# Side-chain replacements in a nanobody against a peptidase S24/S26 domain

The surface covered by this nanobody was a patch of largely hydrophobic beta strands, bordered by loops carrying polar and charged groups. It belonged to a peptidase S24/S26A/S26B/S26C domain-containing protein.

Target sequence: MRLQLPLFAVAVHGPSMAPTLRTGDALVVHRTRRVRTGDVVVATFRSRPGLLVVKRALREQDGGWWIQGDNEFVTDDSRAFGVADVLGRVVFRYWPRPGKLG

Starting nanobody: QVQLVESGGGVVQPGRSLRLSCAASGFTFYASTMGWYRQAPGKQRELVARIFPIADYTNYADSVKGRFTISRDNSKNTMYLQMNSLKPEDTAVYYCAADDGIGDTDDPDHWGQGTQVTVSS

Predicted starting complex, target first:
Amino acid sequence: MRLQLPLFAVAVHGPSMAPTLRTGDALVVHRTRRVRTGDVVVATFRSRPGLLVVKRALREQDGGWWIQGDNEFVTDDSRAFGVADVLGRVVFRYWPRPGKLG
Amino acid sequence: QVQLVESGGGVVQPGRSLRLSCAASGFTFYASTMGWYRQAPGKQRELVARIFPIADYTNYADSVKGRFTISRDNSKNTMYLQMNSLKPEDTAVYYCAADDGIGDTDDPDHWGQGTQVTVSS
Repeated sequence: MRLQLPLFAVAVHGPSMAPTLRTGDALVVHRTRRVRTGDVVVATFRSRPGLLVVKRALREQDGGWWIQGDNEFVTDDSRAFGVADVLGRVVFRYWPRPGKLG
Repeated sequence: QVQLVESGGGVVQPGRSLRLSCAASGFTFYASTMGWYRQAPGKQRELVARIFPIADYTNYADSVKGRFTISRDNSKNTMYLQMNSLKPEDTAVYYCAADDGIGDTDDPDHWGQGTQVTVSS
């Protein structure tokens, strides 16, 4: 039997999710559009196509999601760019310390 | 140390094809976003195509959609750009670029030296 999962490894770059995630953190991402309020997601802003970001999903809006970084001092998220389309949900940080995301 | 080395550029006639390669080292390739940019004389550098580590999700500049295909081979740490139906306006220096992950900026962290593509009669 061969197990095939829509799970992907990605690395975090940038300060917007501190202290939850920091540059260099390695994540497992489940490729899915099904997410809930409070999930950490991989998404793209409709206003900035072609860039993927890691942010927290706060609410559904216009068939997509309003997403924001956990770092209160970094506001370059939906506050600047509007609604995002979710591509995946961050399941787990496996490096440098395994753990669920808060 | 991060290295990005482009190859495959050259001079070709309109309507022909080229395949660019970017050999990468010094970072976790399979977890990184990779892209091709180009800069024509007198113009700003522009995104041509980008490939993300999630299910090889891709994005293309409108001017190249349907003609160019970005791809990656994680076993070889190599990214490719297949350029079909080349036009004179595709003439530029093409740069390989990498972001060590996904994150907060659309500016790549690392750049190659560039390879010249010239499309002329």

Every structure and outcome here was computed rather than measured. Each step compared one replacement with the baseline, the best design up to that point. Numbering runs sequentially along each chain, not by an antibody scheme.

## Step 1: I102L

Leucine replaced Ile102 in the binder's CDR3. The starting design had no reliable docking position, so the old contacts were unknown. The variant's predicted hold on the target was looser, and it was dropped. It also lacked a reliable position, leaving no contacts to explain the result.

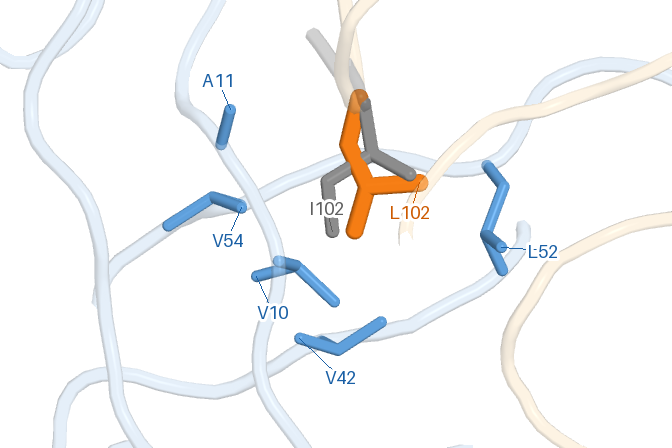
I102L near target Val10, Leu52 and Val54, with the old side chain gray, the new one orange and target residues blue. Throughout, dashed lines are the polar contacts of just the one model drawn; the discussion ignores those that don't recur across predictions.

## Step 2: D104M

CDR3 Asp104, whose partners were likewise unknown, became methionine. This was predicted to be detrimental to binding, so the baseline stood. A negative charge was gone, but with neither design clearly docked, the cause remained open.

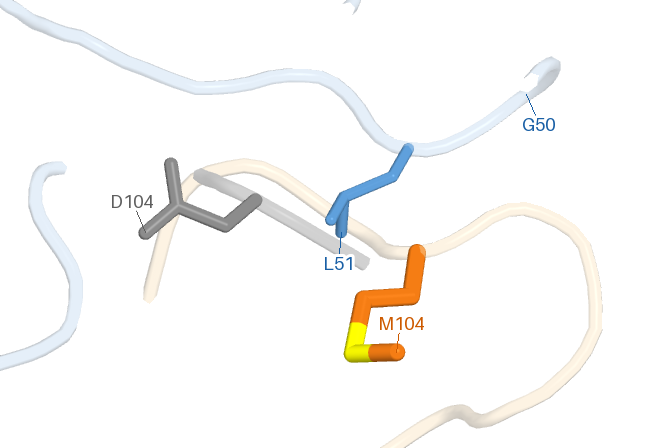
D104M near target Gly50 and Leu51, with the old binder laid onto the new pose.

## Step 3: A31V

CDR1 Ala31, also without assignable contacts, became valine. Binding was expected to increase greatly, and this variant became the baseline.

The nanobody now had a defined position. Val31 lay against target Ala9, Val10 and Ala11, and made a backbone-to-backbone hydrogen bond with Ala11. Valine adds hydrophobic surface and favors an extended backbone, which probably suited pairing with this strand.

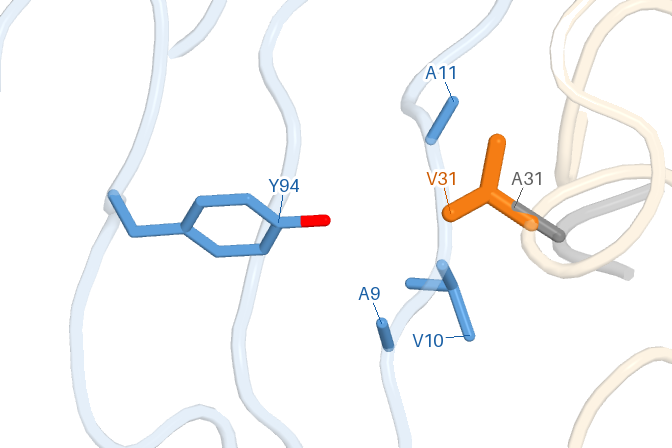
A31V beside target Ala9, Val10, Ala11 and Tyr94.

## Step 4: G103E

CDR3 Gly103, which only grazed target His13, Leu52 and Val53, became glutamate. Grafting this onto the baseline sharply loosened its modelled grip, and it was rejected. No dependable pose remained. Perhaps a charged side chain did not fit, or the loop needed glycine's backbone freedom.

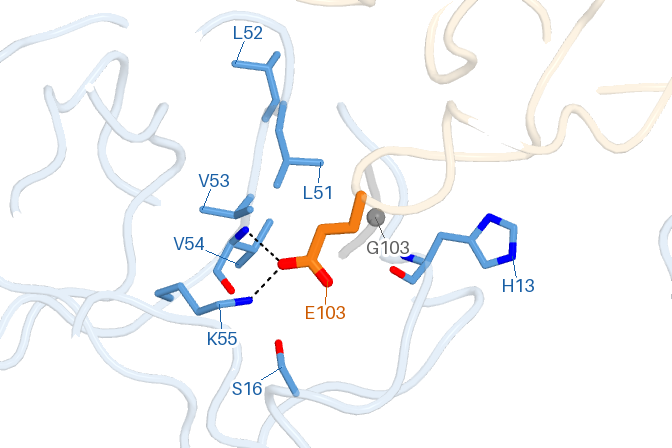
G103E among target His13, Leu52, Val53 and Lys55.

## Step 5: Y57F

CDR2 Tyr57, resting on target Leu52 and Leu87, became phenylalanine. The prediction: essentially no change in binding, so tyrosine stayed. Phe57 touched the same leucines, suggesting that the ring mattered more than the hydroxyl. Binder Asp109 lost its hydrogen bond to target His13 at no evident cost.

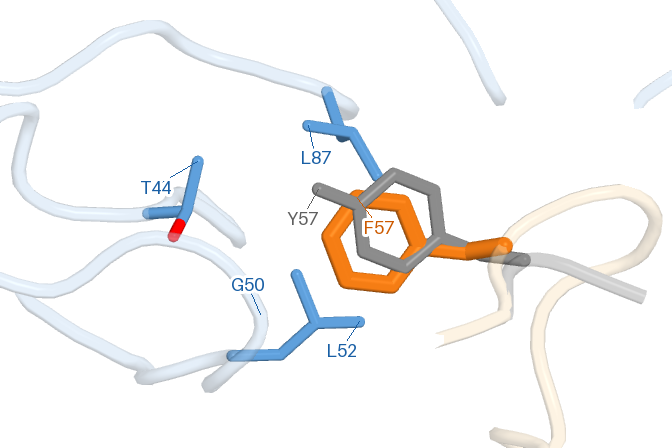
Y57F near target Leu52 and Leu87.

## Step 6: F52Y

CDR2 Phe52, which covered target Gly50, Leu51 and Leu52, became tyrosine. This strengthened predicted binding and was carried forward.

Tyr52 still touched both leucines and hydrogen-bonded to the backbone of target Leu52, a plausible source of the gain. Binder Ile54 also reached target Leu87 and binder Tyr57 reached target Gly50, although binder Arg50 lost its hydrogen bond to that glycine.

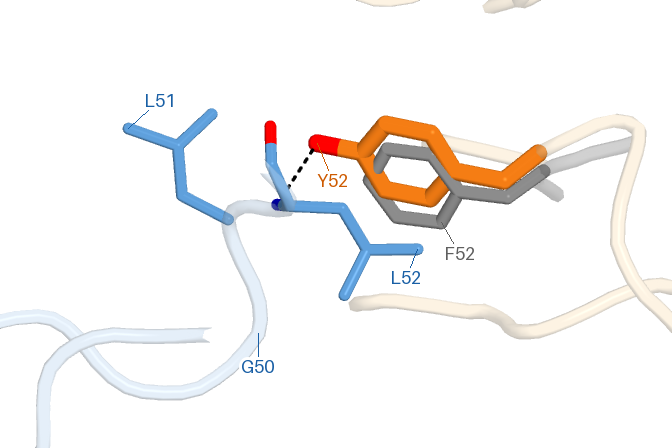
F52Y beside target Gly50, Leu51 and Leu52.

## Step 7: I102F

Phenylalanine replaced binder Ile102, which now nestled against target Val10, Leu52, Val53 and Val54 and made backbone hydrogen bonds with Ala11 and His13. The computed hold was far looser, so isoleucine stayed.

The variant could not be placed reliably. Since leucine had also fared worse, this site probably favored isoleucine's beta-branched shape over hydrophobicity alone.

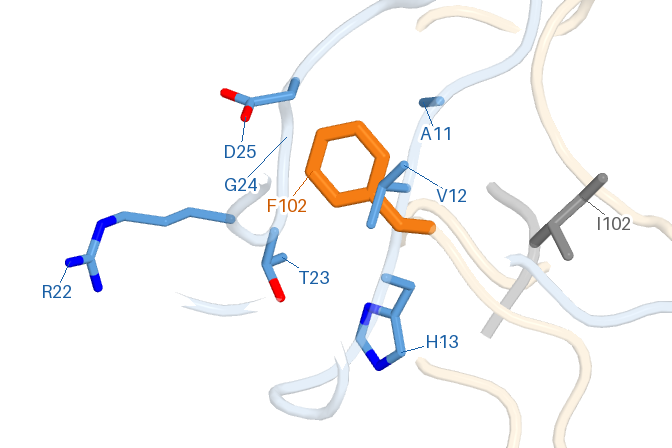
I102F laid onto the baseline pose, near target Ala11, Val12 and His13.

## Step 8: T105Y

CDR3 Thr105, which had no consistent target contact, became tyrosine. The replacement was predicted to be beneficial and joined the baseline.

Tyr105 leaned on target Asp76 and hydrogen-bonded to it, probably thanks to its longer reach. Binder Arg50 regained its bond to target Gly50, and binder Asp99 gained one to target His13. Binder Asp104 traded its contact with target Gly14 and bonds to the His13 and Ser16 backbones for a bond to Arg48.

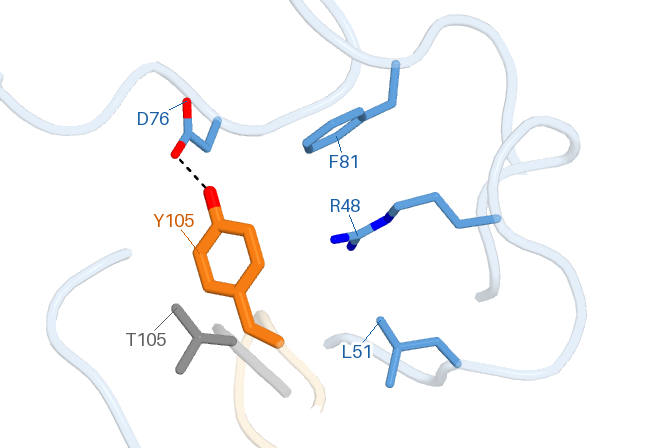
T105Y near target Arg48, Asp76 and Phe81.

## Step 9: D104T

Threonine replaced binder Asp104, which formed a salt bridge with target Lys55 and hydrogen-bonded to Ser16 and, through its backbone, Arg48. Binding was expected to decrease steeply, and aspartate was retained.

Thr104 instead touched and hydrogen-bonded to target Asp76, which binder Tyr105 no longer engaged. Losing the charge pairing and the tyrosine's contacts likely outweighed the new bond.

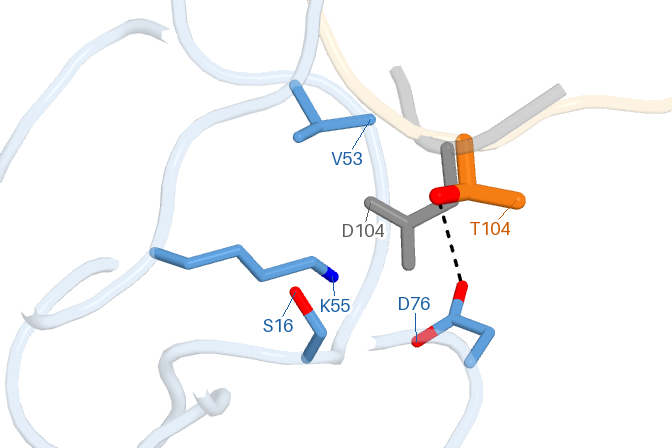
D104T among target Ser16, Lys55 and Asp76.

## Step 10: R50G

CDR2 Arg50, hydrogen-bonded to the backbone of target Gly50, became glycine. Adding this to the baseline greatly loosened its predicted grip, so it was discarded. No clear docking position remained. Besides removing that bond, glycine may have destabilized the strand supporting CDR2.

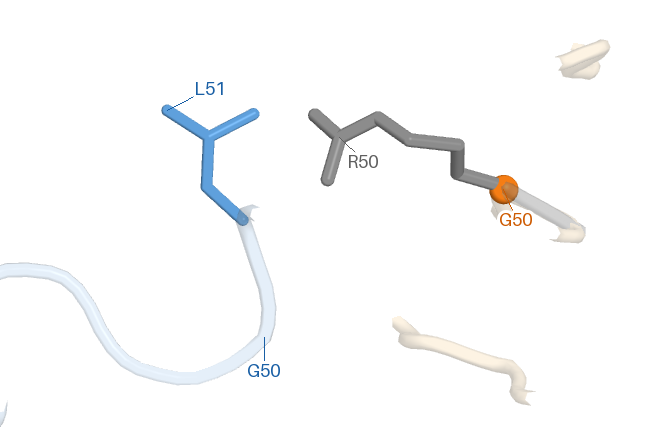
R50G overlaid on the baseline pose, beside target Gly50 and Leu51.

## Step 11: Y52K

Lysine replaced binder Tyr52, which lay on target Leu51 and Leu52 and bonded to the latter's backbone. The prediction: a much worse binder, and tyrosine stayed. The variant's placement was uncertain. A flexible, charged chain presumably could not cover these leucines as either aromatic ring had.

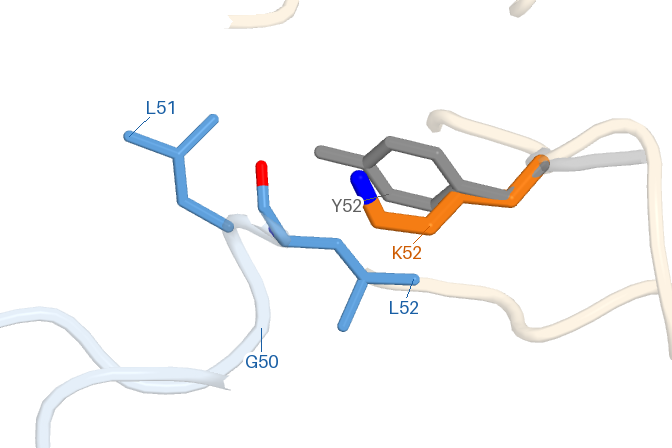
Y52K laid onto the baseline pose, near target Leu51 and Leu52.

## Step 12: I54M

CDR2 Ile54, tucked against target Phe8, Val10, Val42 and Leu87, became methionine. This severely weakened modelled binding and was not kept. No trustworthy pose emerged. Methionine is also hydrophobic, so its longer, unbranched shape was the likely problem.

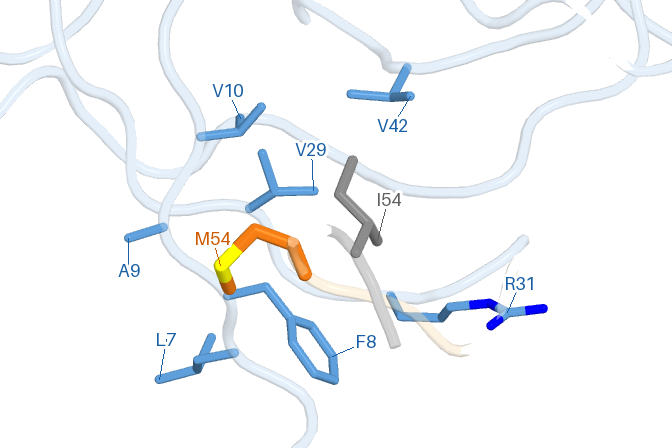
I54M overlaid on the baseline pose, near target Phe8, Val10 and Val42.

## Step 13: N59L

CDR2 Asn59, which touched target Gly50, became leucine. The predicted hold was much looser, and the baseline stood.

Leu59 touched target Gly50 and Leu51, but binder Tyr52 lost contact with Leu51, and the hydrogen bond to target Gly50 passed from binder Arg50 to Tyr52. Leucine may have crowded its neighbors, though these mixed shifts did not clearly explain so large a loss.

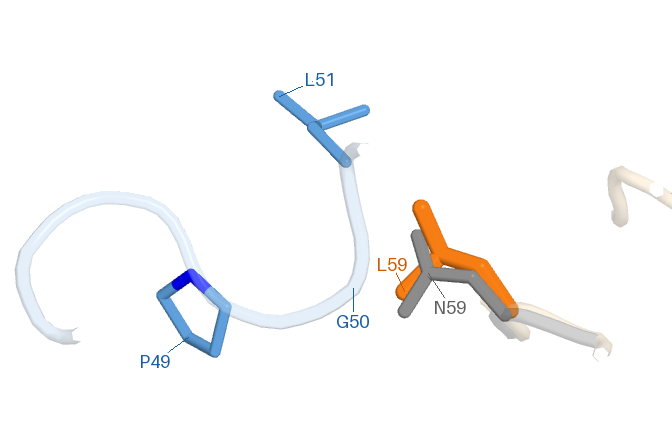
N59L beside target Pro49, Gly50 and Leu51.

## Step 14: A55P

CDR2 Ala55, sitting against target Phe8 and Arg31, became proline. This was predicted to be highly detrimental, so alanine remained.

Pro55 kept the Phe8 contact and its backbone bonded to Arg31, but binder Ile54 left target Val10 and binder Tyr105 lost its bond to target Asp76. The rigid ring may have bent CDR2 and shifted the wider interface.

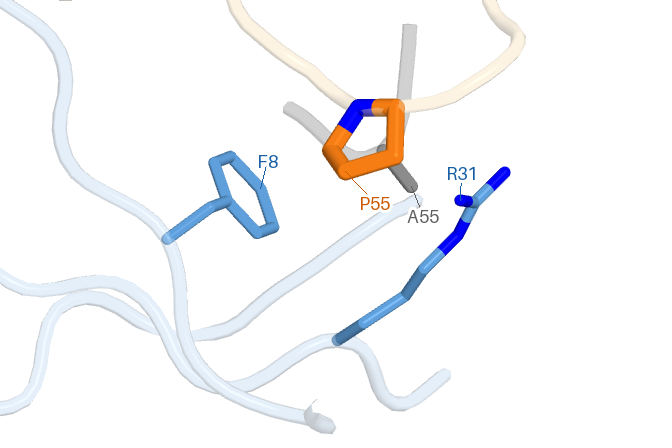
A55P beside target Phe8 and Arg31.

## Step 15: D104L

Leucine replaced binder Asp104, still the partner of target Ser16, Arg48 and Lys55. Binding was expected to fall sharply, and the variant was dropped. It had no convincing pose. Methionine, threonine and leucine had all fared worse here, consistent with a need for the negative charge.

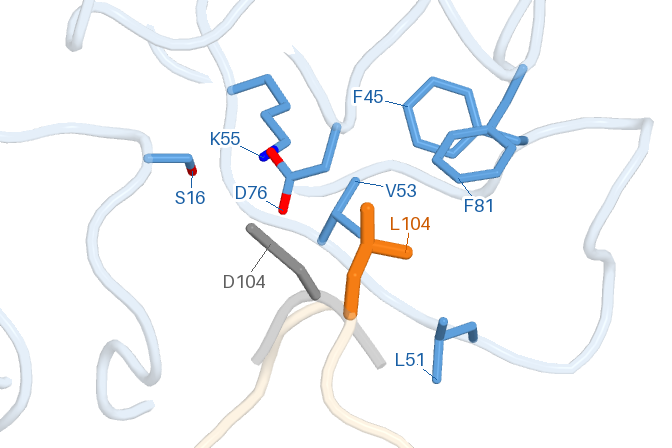
D104L near target Ser16, Lys55 and Asp76.

## Step 16: D99T

CDR3 Asp99, hydrogen-bonded to target His13, became threonine. Grafting this onto the baseline improved its computed grip, and it was kept.

Thr99 rested against His13 without that bond. A neutral side chain may have been cheaper to shield from water than a carboxylate, especially in such an acidic loop.

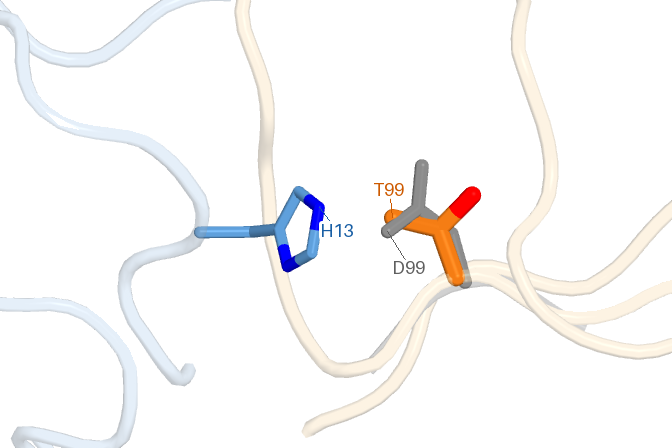
D99T beside target His13.

## What this target wants from a binder

The best design combined A31V, F52Y, D99T and T105Y, and was predicted to bind far better than the start.

Its sequence: QVQLVESGGGVVQPGRSLRLSCAASGFTFYVSTMGWYRQAPGKQRELVARIYPIADYTNYADSVKGRFTISRDNSKNTMYLQMNSLKPEDTAVYYCAATDGIGDYDDPDHWGQGTQVTVSS

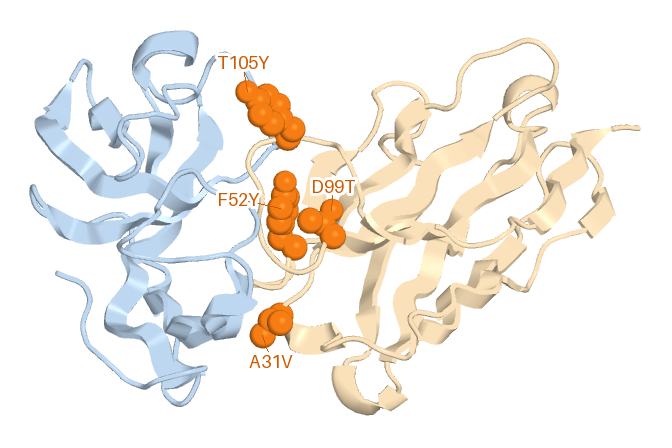
The whole final complex, with the target pale blue, the binder pale orange and side chains differing from the start as orange spheres.

The predictions favor beta-branched hydrophobic residues against the target's strands. Binder Val31 and Ile102 combined packing with backbone pairing, while Ile54 covered the patch around target Phe8 and Val10. The target's leucines favor aromatic rings at binder positions 52 and 57, with a hydroxyl helpful at 52 and apparently optional at 57.

Around this core, the predictions favor binder Asp104 opposite target Lys55, Tyr105 reaching target Asp76, neutral Thr99 against target His13, and Arg50 and Asn59 beside target Gly50. They argue against neutralizing binder position 104, stripping the side chain at 50, or placing lysine at 52, proline at 55, leucine at 59 or glutamate at 103. At 54 and 102, even conservative hydrophobic replacements lowered predicted binding.